Biochemist: The target is ADP-ribose pyrophosphatase from Rhodobacterales.

Target sequence: MTFNGAKLALFIGDRLLVIERDAYPHIPYPGHWDFPGGGREGDETPEACALRETEEEVGLVLAEADLVWRRSYERCNGVVWFFVTHLHATRERDIRLGDEGQSWALVQPDWYIGHDLAVPHFAEYLQSYLLHPLTTGGAA

Starting minibinder sequence: MKNYKRYTKKEENKIALDFIEILAEDGQITLEEYAKLIREKGPKEAVKELMRLVESNPRIKKIKKEDPDKYEGFLEFLRKYFI

Predicted complex (target, then binder):
């Protein structure tokens, strides 16, 4: 299955885990609040990519069974997968910032969606999920 | 072997910056112009333009031929930062 990367909207209790993007001028959305995730490596599945990147970036080890939502979107030069998981609030203790992240935060979902420094398309994907939690999928 | 990593994410970022510097030295696009393109036209259009310039640049074509792992590092930067 061809895809470029995967992102995970990761809830710990009622709050959303976000990480700060690097501030380089040659990347999109420098310094914005991003979701855990990143680019595909090797022949991994979209789920494996999201899980691997989550462990690398914020130290949380998850299983595919923890993912409760999956959607694909066409982005810059390929397909990107968007997932959602909900973890118990006590998992906050397990968060460990990886060596590539600048910072992390736990925020209210409405704060992210309305924030000037949210990555706009991830805010849209998150809002689609939240508006339709009982449907078979959101619109991009 | 697609799981084999040649470069860290930081190194891939540096390769991308070096390629943009080559484009600037050759009069094609500066770092500031590319950053502006991302902001004004969005990352999708910016990637299209960057790839067009990279693929046609003689110095980068030479790098692709003589050091293909470095060229792949540039492609990995695009995949990882533009999702």
């Amino acid at each position: 299955m061809t895809f470029n990367g995967a992102k995970l909207a990761l809830f710990i209790g009622d709050r959303l885990l976000v990480i700060e993007r690097d501030a380089y001028p040659h990347i999109p959305y420098p310094g914005h609040w991003d979701f855990p995730g990143g680019g595909r490596e090797g022949d991994e599945t979209p789920e494996a990519c999201a899980l691997r990147e989550t462990e690398e970036e914020v130290g949380l080890v998850l299983a595919e069974a923890d993912l409760v939502w999956r959607r694909s979107y066409e982005r810059c030069n390929g397909v990107v997968w968007f997932f959602v998981t909900h973890l118990h609030a006590t998992r906050e203790r397990d968060i460990r910032l990886g060596d590539e992240g600048q910072s992390w935060a736990l925020v209210q979902p409405d704060w992210y969606i309305g924030h000037d420094l949210a990555v706009p398309h991830f805010a849209e994907y998150l809002q689609s999920y939240l508006l339709h939690p009982l449907t078979t999928g959101g619109a991009a | 072997m697609k799981n084999y990593k040649r470069y860290t994410k930081k190194e891939e970022n540096k390769i991308a910056l070096d390629f943009i510097e080559i484009l600037a030295e050759d009069g094609q696009i500066t770092l500031e112009e590319y950053a502006k393109l991302i902001r004004e036209k969005g990352p999708k259009e910016a990637v299209k333009e960057l790839m067009r310039l990279v693929e046609s640049n003689p110095r980068i074509k030479k790098i692709k031929k003589e050091d293909p792992d470095k060229y792949e590092g540039f492609l990995e930067f695009l995949r990882k930062y533009f999702i």

Structural biologist: The structures here are computed, so every effect on binding is a prediction, not a measurement.

Biochemist: If E76R goes into the starting binder, is the complex more or less stable?

Structural biologist: About equally stable, by prediction. E76, in the binder's fifth helix, only grazes target R40. Arginine forms a salt bridge with target E41, as does binder R6, but binder K5 loses its own bridge there. The changes may cancel, and the start remains the running best.

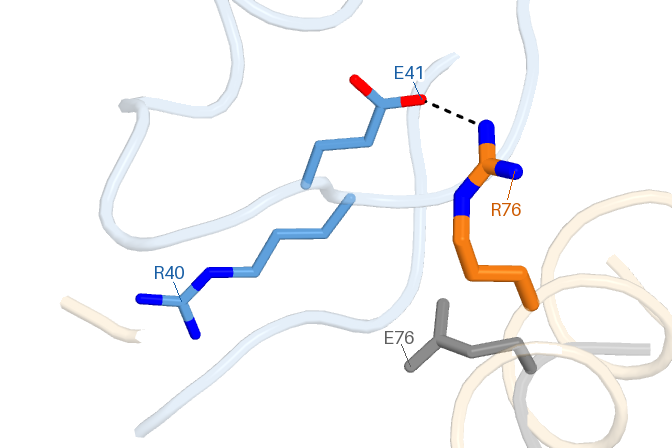
E76R beside target R40 and E41, with the old side chain gray, the new one orange and target residues blue. Here and below, any dashes link polar atoms that lie close in one sampled model; the text counts only contacts that most of the models share.

Biochemist: What does L31W+Y81F do to affinity?

Structural biologist: It sharply reduces predicted affinity. L31, in the second helix, rests against target P25 and H26. Y81, in the fifth, touches target I27 and hydrogen-bonds to D22, which phenylalanine lacks the hydroxyl to do. The variant cannot be placed reliably on the target, though, and neither substitution can be singled out.

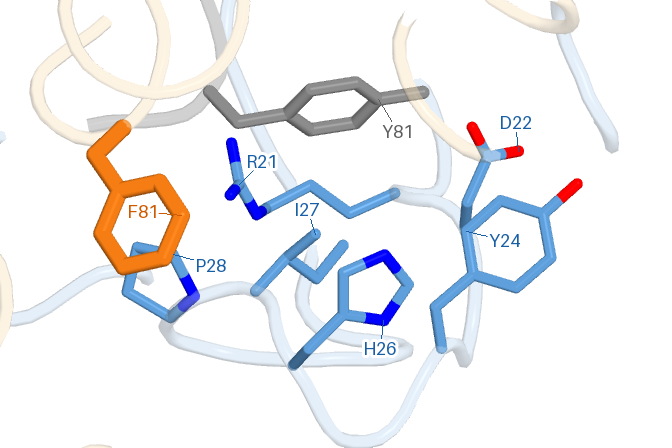
Y81F, with the variant laid onto the earlier design's pose, near target R21, D22, Y24 and I27.

Biochemist: Quick check on F82W: gain, loss, or wash?

Structural biologist: A predicted loss. F82, in the binder's C-terminal loop, lies against target P28 and C76, and tryptophan keeps only C76. The binder shifts, and its R79 loses a hydrogen bond to the backbone of target R40. In this setting, the larger ring seems to displace its neighbours.

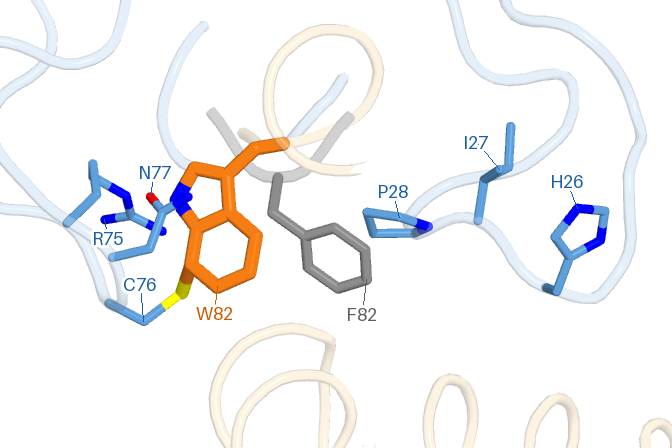
F82W near target I27, P28, C76 and N77.

Biochemist: Suppose K44F is introduced. What happens to binding?

Structural biologist: It is expected to weaken. Lysine and phenylalanine both contact target C76 from the third helix, so the ring finds no new partner, while binder I83 loses touch with target G38. The contacts explain little beyond that.

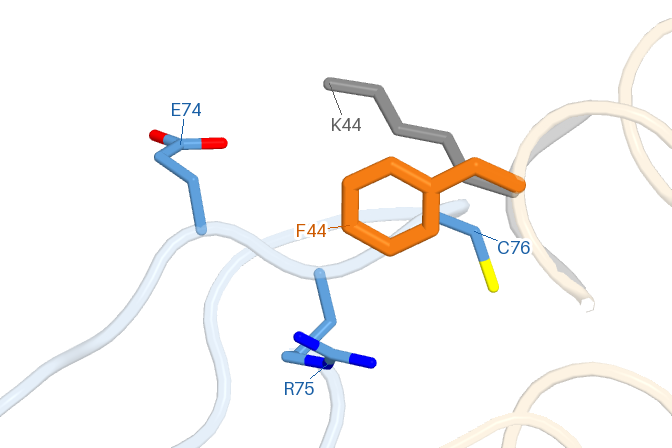
K44F beside target E74, R75 and C76.

Biochemist: Does R79E bind any differently from the running best?

Structural biologist: Yes, far more weakly in the prediction. R79, in the fifth helix, lies against target N4 and R40 and hydrogen-bonds to the R40 backbone. Glutamate only skims that area. Its shorter, acidic side chain cannot donate a hydrogen bond to a backbone carbonyl, which probably accounts for part of the drop.

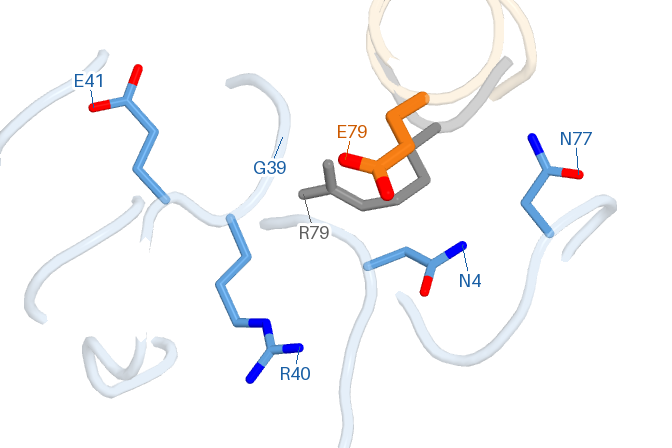
R79E near target N4, R40 and N77.

Biochemist: Relative to the running best, should K5R+R79A raise or lower binding?

Structural biologist: Lower it, the prediction says. Arginine at binder loop position 5 preserves the salt bridge to target E41. Alanine at 79 hardly reaches target N4 and G39, and the bond to the target's R40 backbone is gone. That makes R79A the likelier cause, although this trial doesn't separate the two.

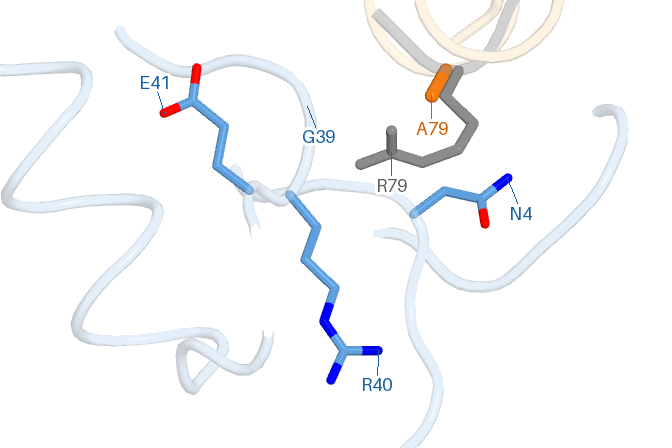
R79A near target N4, G39 and R40.

Biochemist: With F77L+F82W, is the complex more or less stable?

Structural biologist: Much less stable, as modelled. F77, in the fifth helix, presses against target H26 and I27, whereas leucine just brushes H26. Tryptophan at 82 leaves target P28 and C76 for V80, the binder shifts, and its R79 loses the hydrogen bond to target R40. Both substitutions may contribute.

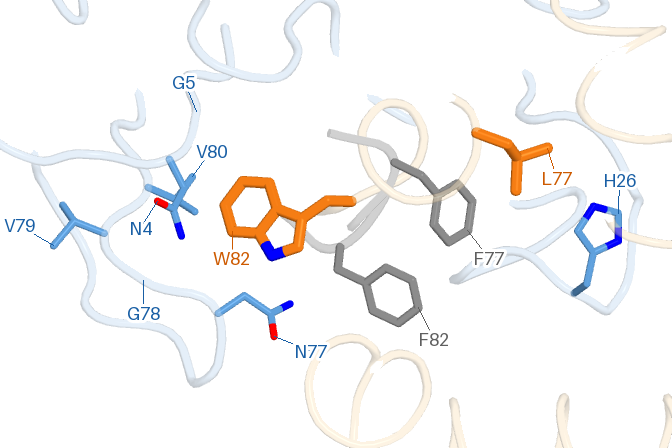
F77L+F82W with target N4, H26, N77 and V80.

Biochemist: What does K80Y do to affinity?

Structural biologist: It raises predicted affinity, and this variant becomes the running best. K80, in the fifth helix, scarcely meets target G39 and E41. Tyrosine settles against target G38 and hydrogen-bonds to E57. Glycine leaves the backbone exposed, which plausibly suits a flat ring, while the hydroxyl can donate to the carboxylate.

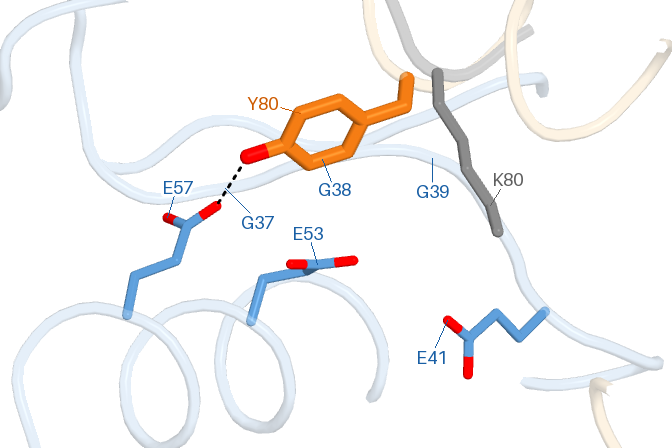
K80Y among target G38, G39, E41 and E57.

Biochemist: And Y80N on that design: gain, loss, or wash?

Structural biologist: A predicted wash, so Y80 stays. Asparagine replaces the tyrosine's contacts with a hydrogen bond to the backbone of target G39, and binder K9 moves its salt bridge from target E41 to E57. This suggests a neutral hydrogen-bonding side chain can serve here even without a ring.

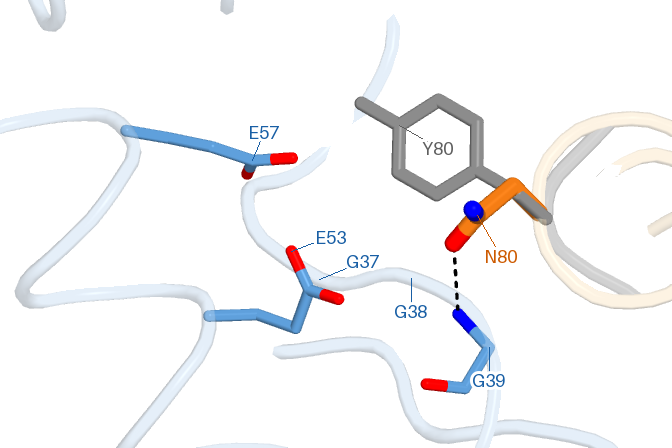
Y80N near target G38, G39 and E57.

Biochemist: Suppose T8I goes in. What happens to binding?

Structural biologist: It is predicted to weaken. T8, in the loop before the first helix, lightly touches target E100, and isoleucine finds no lasting partner. The binder shifts, its K5 loses target E41, and its K9 backbone loses a hydrogen bond to target E100. Threonine may help by positioning this stretch of chain.

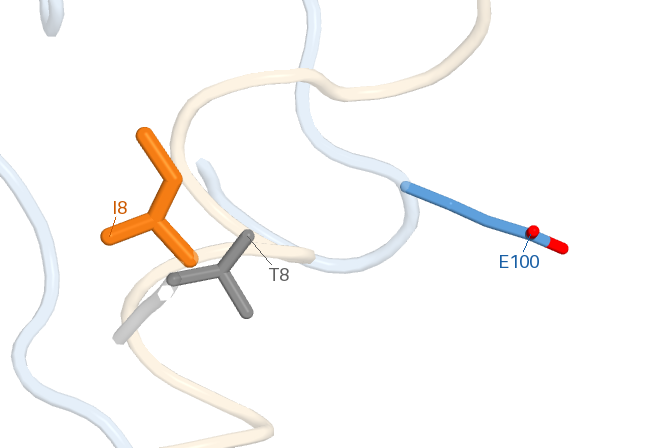
T8I beside target E100.

Biochemist: Does P43R+R79P bind any differently from the running best?

Structural biologist: Yes, far more weakly by prediction, with no dependable placement on the target. P43, in the third helix, ordinarily nestles against target P28 and C76, where arginine may be too bulky. Proline at 79 removes the side chain that bonds to target R40 and could distort the fifth helix. Either could be responsible.

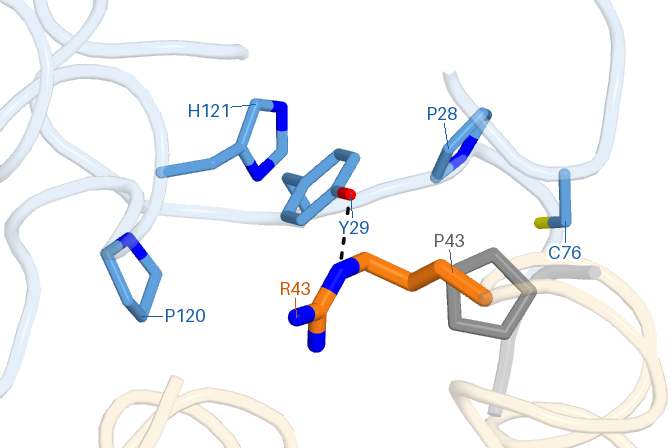
P43R near target P28, Y29, C76 and H121.

Biochemist: Should K44Y raise or lower binding?

Structural biologist: Lower it, according to the prediction. Tyrosine touches target C76 just as lysine does, so the contacts give no clear reason. With phenylalanine also faring worse, binder position 44 appears to prefer flexible, charged lysine to an aromatic ring.

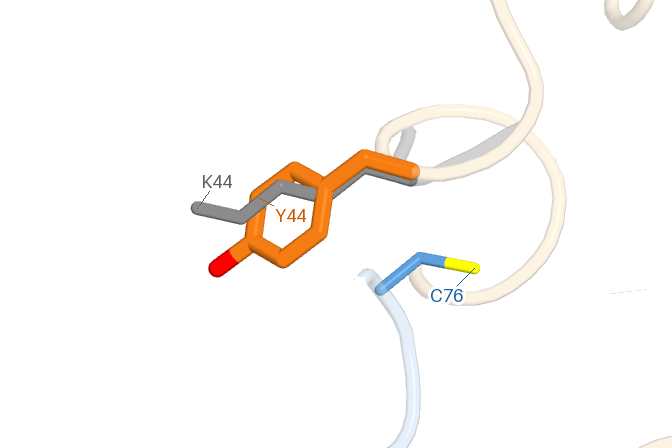
K44Y beside target C76.

Biochemist: If Y81N goes in, is the complex more or less stable?

Structural biologist: Less stable, as computed. Asparagine keeps the hydrogen bond from its backbone to target R21 and the contact with I27. It loses the hydrogen bond to target D22 and the packing against D22 and Y24. It is polar, but apparently too short to stand in for tyrosine here.

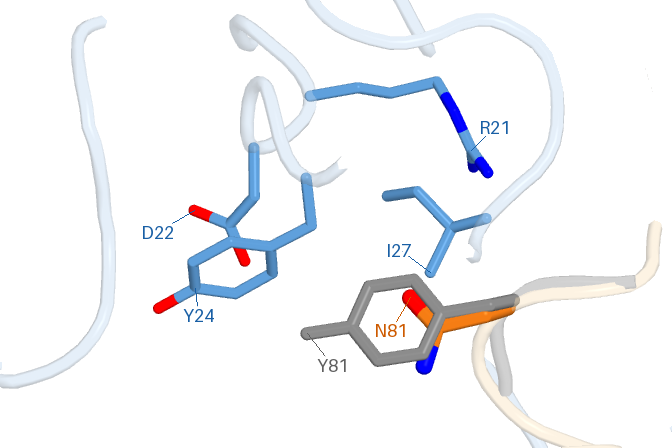
Y81N among target R21, D22, Y24 and I27.

Biochemist: What does R79K do to affinity?

Structural biologist: It greatly reduces predicted affinity. Arginine touches target N4 and bonds to the R40 backbone despite the like charge nearby, but lysine holds no stable contact. The binder shifts, and its K9 loses the salt bridge to target E41. Positive charge alone seems insufficient, so arginine's reach and flat, hydrogen-bonding guanidinium group probably matter.

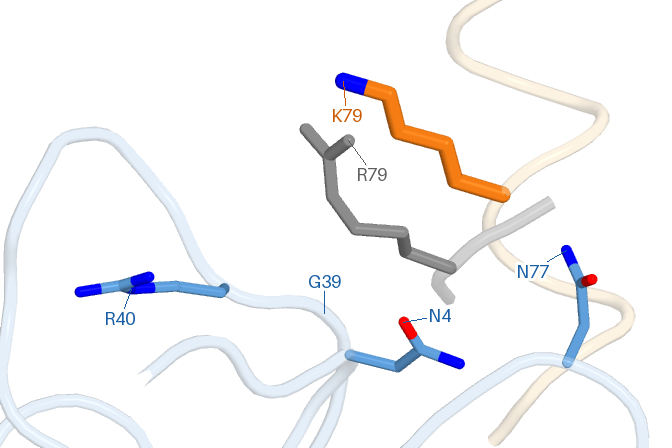
R79K near target N4, G39 and R40.

Biochemist: R79K+F82D: gain, loss, or wash?

Structural biologist: A large predicted loss. Aspartate at 82 gains a salt bridge to target R75 and a hydrogen bond to the C76 backbone, but gives up the ring's contacts with target I27 and P28. Lysine at 79 merely grazes target N77. Since R79K alone is already very costly, I can only say that the new polar contacts don't rescue it.

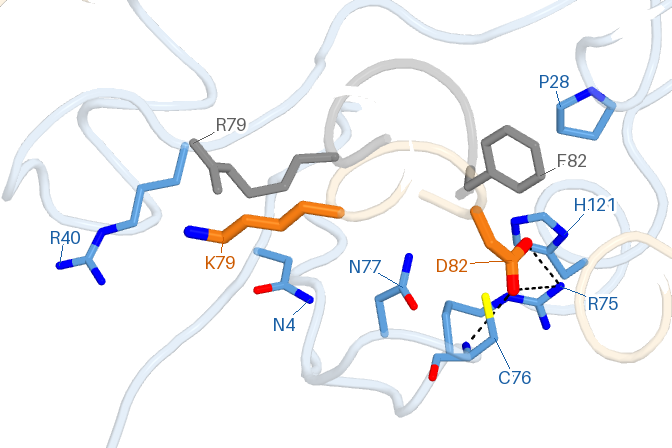
R79K+F82D with target N4, P28, R40, R75, C76 and N77.

Biochemist: Suppose F82W goes into the running best, which carries Y80. What happens to binding?

Structural biologist: It is predicted to improve, and W82 is carried forward. Tryptophan retains phenylalanine's contacts with target I27, P28 and C76, adds N77, and hydrogen-bonds through its backbone to target N4. The same substitution fares worse in the starting binder, which differs only at position 80. Perhaps Y80 steadies the C-terminal segment enough for the larger ring to fit.

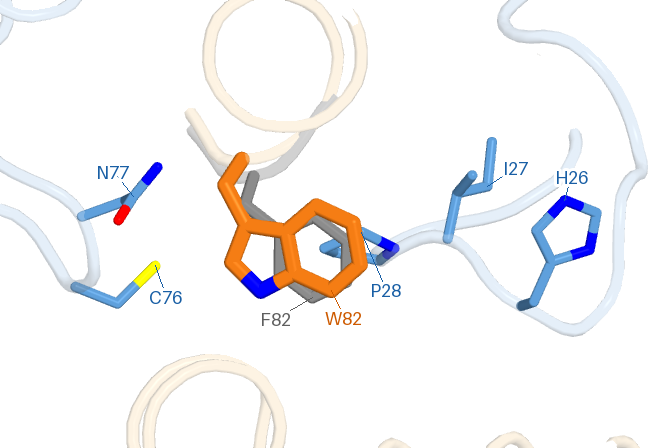
F82W among target I27, P28, C76 and N77.

Biochemist: Does K10R+I38L bind any differently from that design?

Structural biologist: Yes, much more weakly, as modelled. In the first helix, K10 bonds through its backbone to target E100. Arginine instead bridges to target D22 and bonds to the backbones of D99 and G101. Leucine at 38, in the second helix, keeps target H26 and I27 and adds P28. However, binder F77 loses target I27, and binder R79 no longer rests on target N4. Those losses may outweigh the gains, but I can't assign them to one substitution.

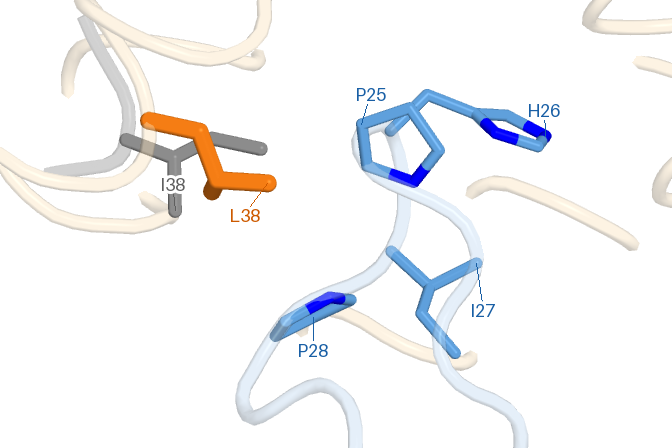
I38L beside target P25, H26, I27 and P28.

Biochemist: Relative to the running best, should I20L+E76R raise or lower binding?

Structural biologist: Raise it, by prediction, and both join the running best. In the first helix, leucine at 20 sits against target H26, which isoleucine hardly reaches. Arginine at 76 only brushes target E41, but it removes a negative charge beside that glutamate, and binder R6 gains a salt bridge to it. Closer packing and less repulsion may both help. E76R alone changes little in the starting binder, but that is a different background, so the credit stays with the pair.

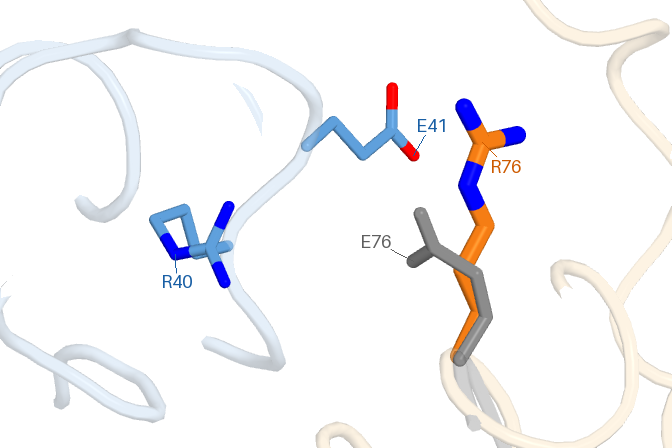
E76R near target R40 and E41.

Biochemist: If N13I goes in, is the complex more or less stable?

Structural biologist: Far less stable in the prediction. N13, in the first helix, touches target Y24 and hydrogen-bonds to H26. Isoleucine contacts target D22, Y24 and I27, but can bond to H26 only through its backbone. Binder R79 also loses its backbone hydrogen bond to target N4. Extra nonpolar contact seems a poor exchange for the amide, especially beside a charged aspartate.

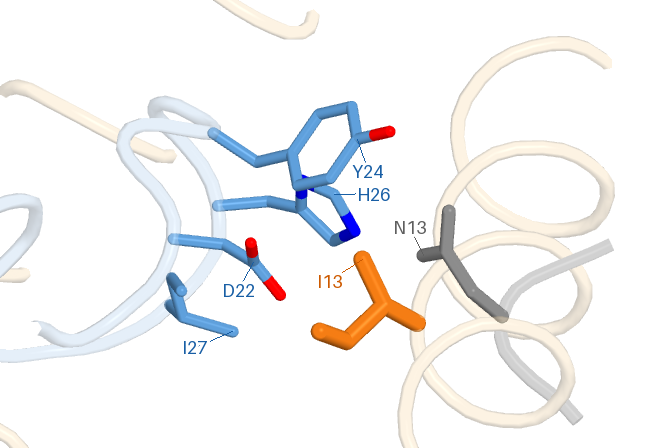
N13I among target D22, Y24, H26 and I27.

Biochemist: Which design ranks best overall?

Structural biologist: The one carrying I20L+E76R+K80Y+F82W. It is predicted to bind far better than the start, and its interface is modelled with confidence.

Final sequence: MKNYKRYTKKEENKIALDFLEILAEDGQITLEEYAKLIREKGPKEAVKELMRLVESNPRIKKIKKEDPDKYEGFLRFLRYYWI

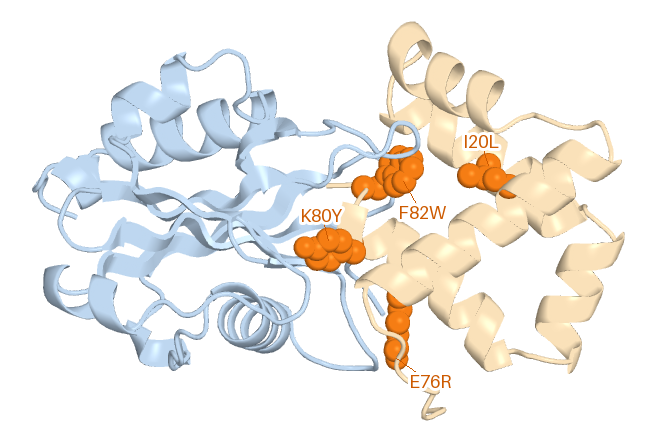
The whole final complex, with the target pale blue, the binder pale orange and the side chains that differ from the start as orange spheres.

Biochemist: What does this target want from a binder?

Structural biologist: The predictions favor an interface built around binder positions 79 to 83. They favor arginine at 79 to reach target N4 and the R40 backbone, and a neutral hydrogen-bonding residue at 80, either tyrosine or asparagine, near target G38 and G39. Tyrosine at 81 suits target D22 and Y24. Position 82 does best with an aromatic ring against target P28 and C76, with tryptophan preferred once Y80 is present. Binder I83 contacts target K7, Y29, V119 and F122, though no trial varies it.

They also favor nonpolar side chains around target H26 and I27, supplied by binder L17, L20, L31, I38 and F77, with polar N13 hydrogen-bonding to the histidine. Near target E41 and E56, the best design offers its basic R6 and drops the acid at position 76.

They argue against replacing binder R79, even with lysine, shortening Y81, putting an aromatic ring at 44, or putting isoleucine at 8 or 13. New contacts alone are a poor guide, because several variants gain them while disturbing existing ones and are predicted to bind more weakly.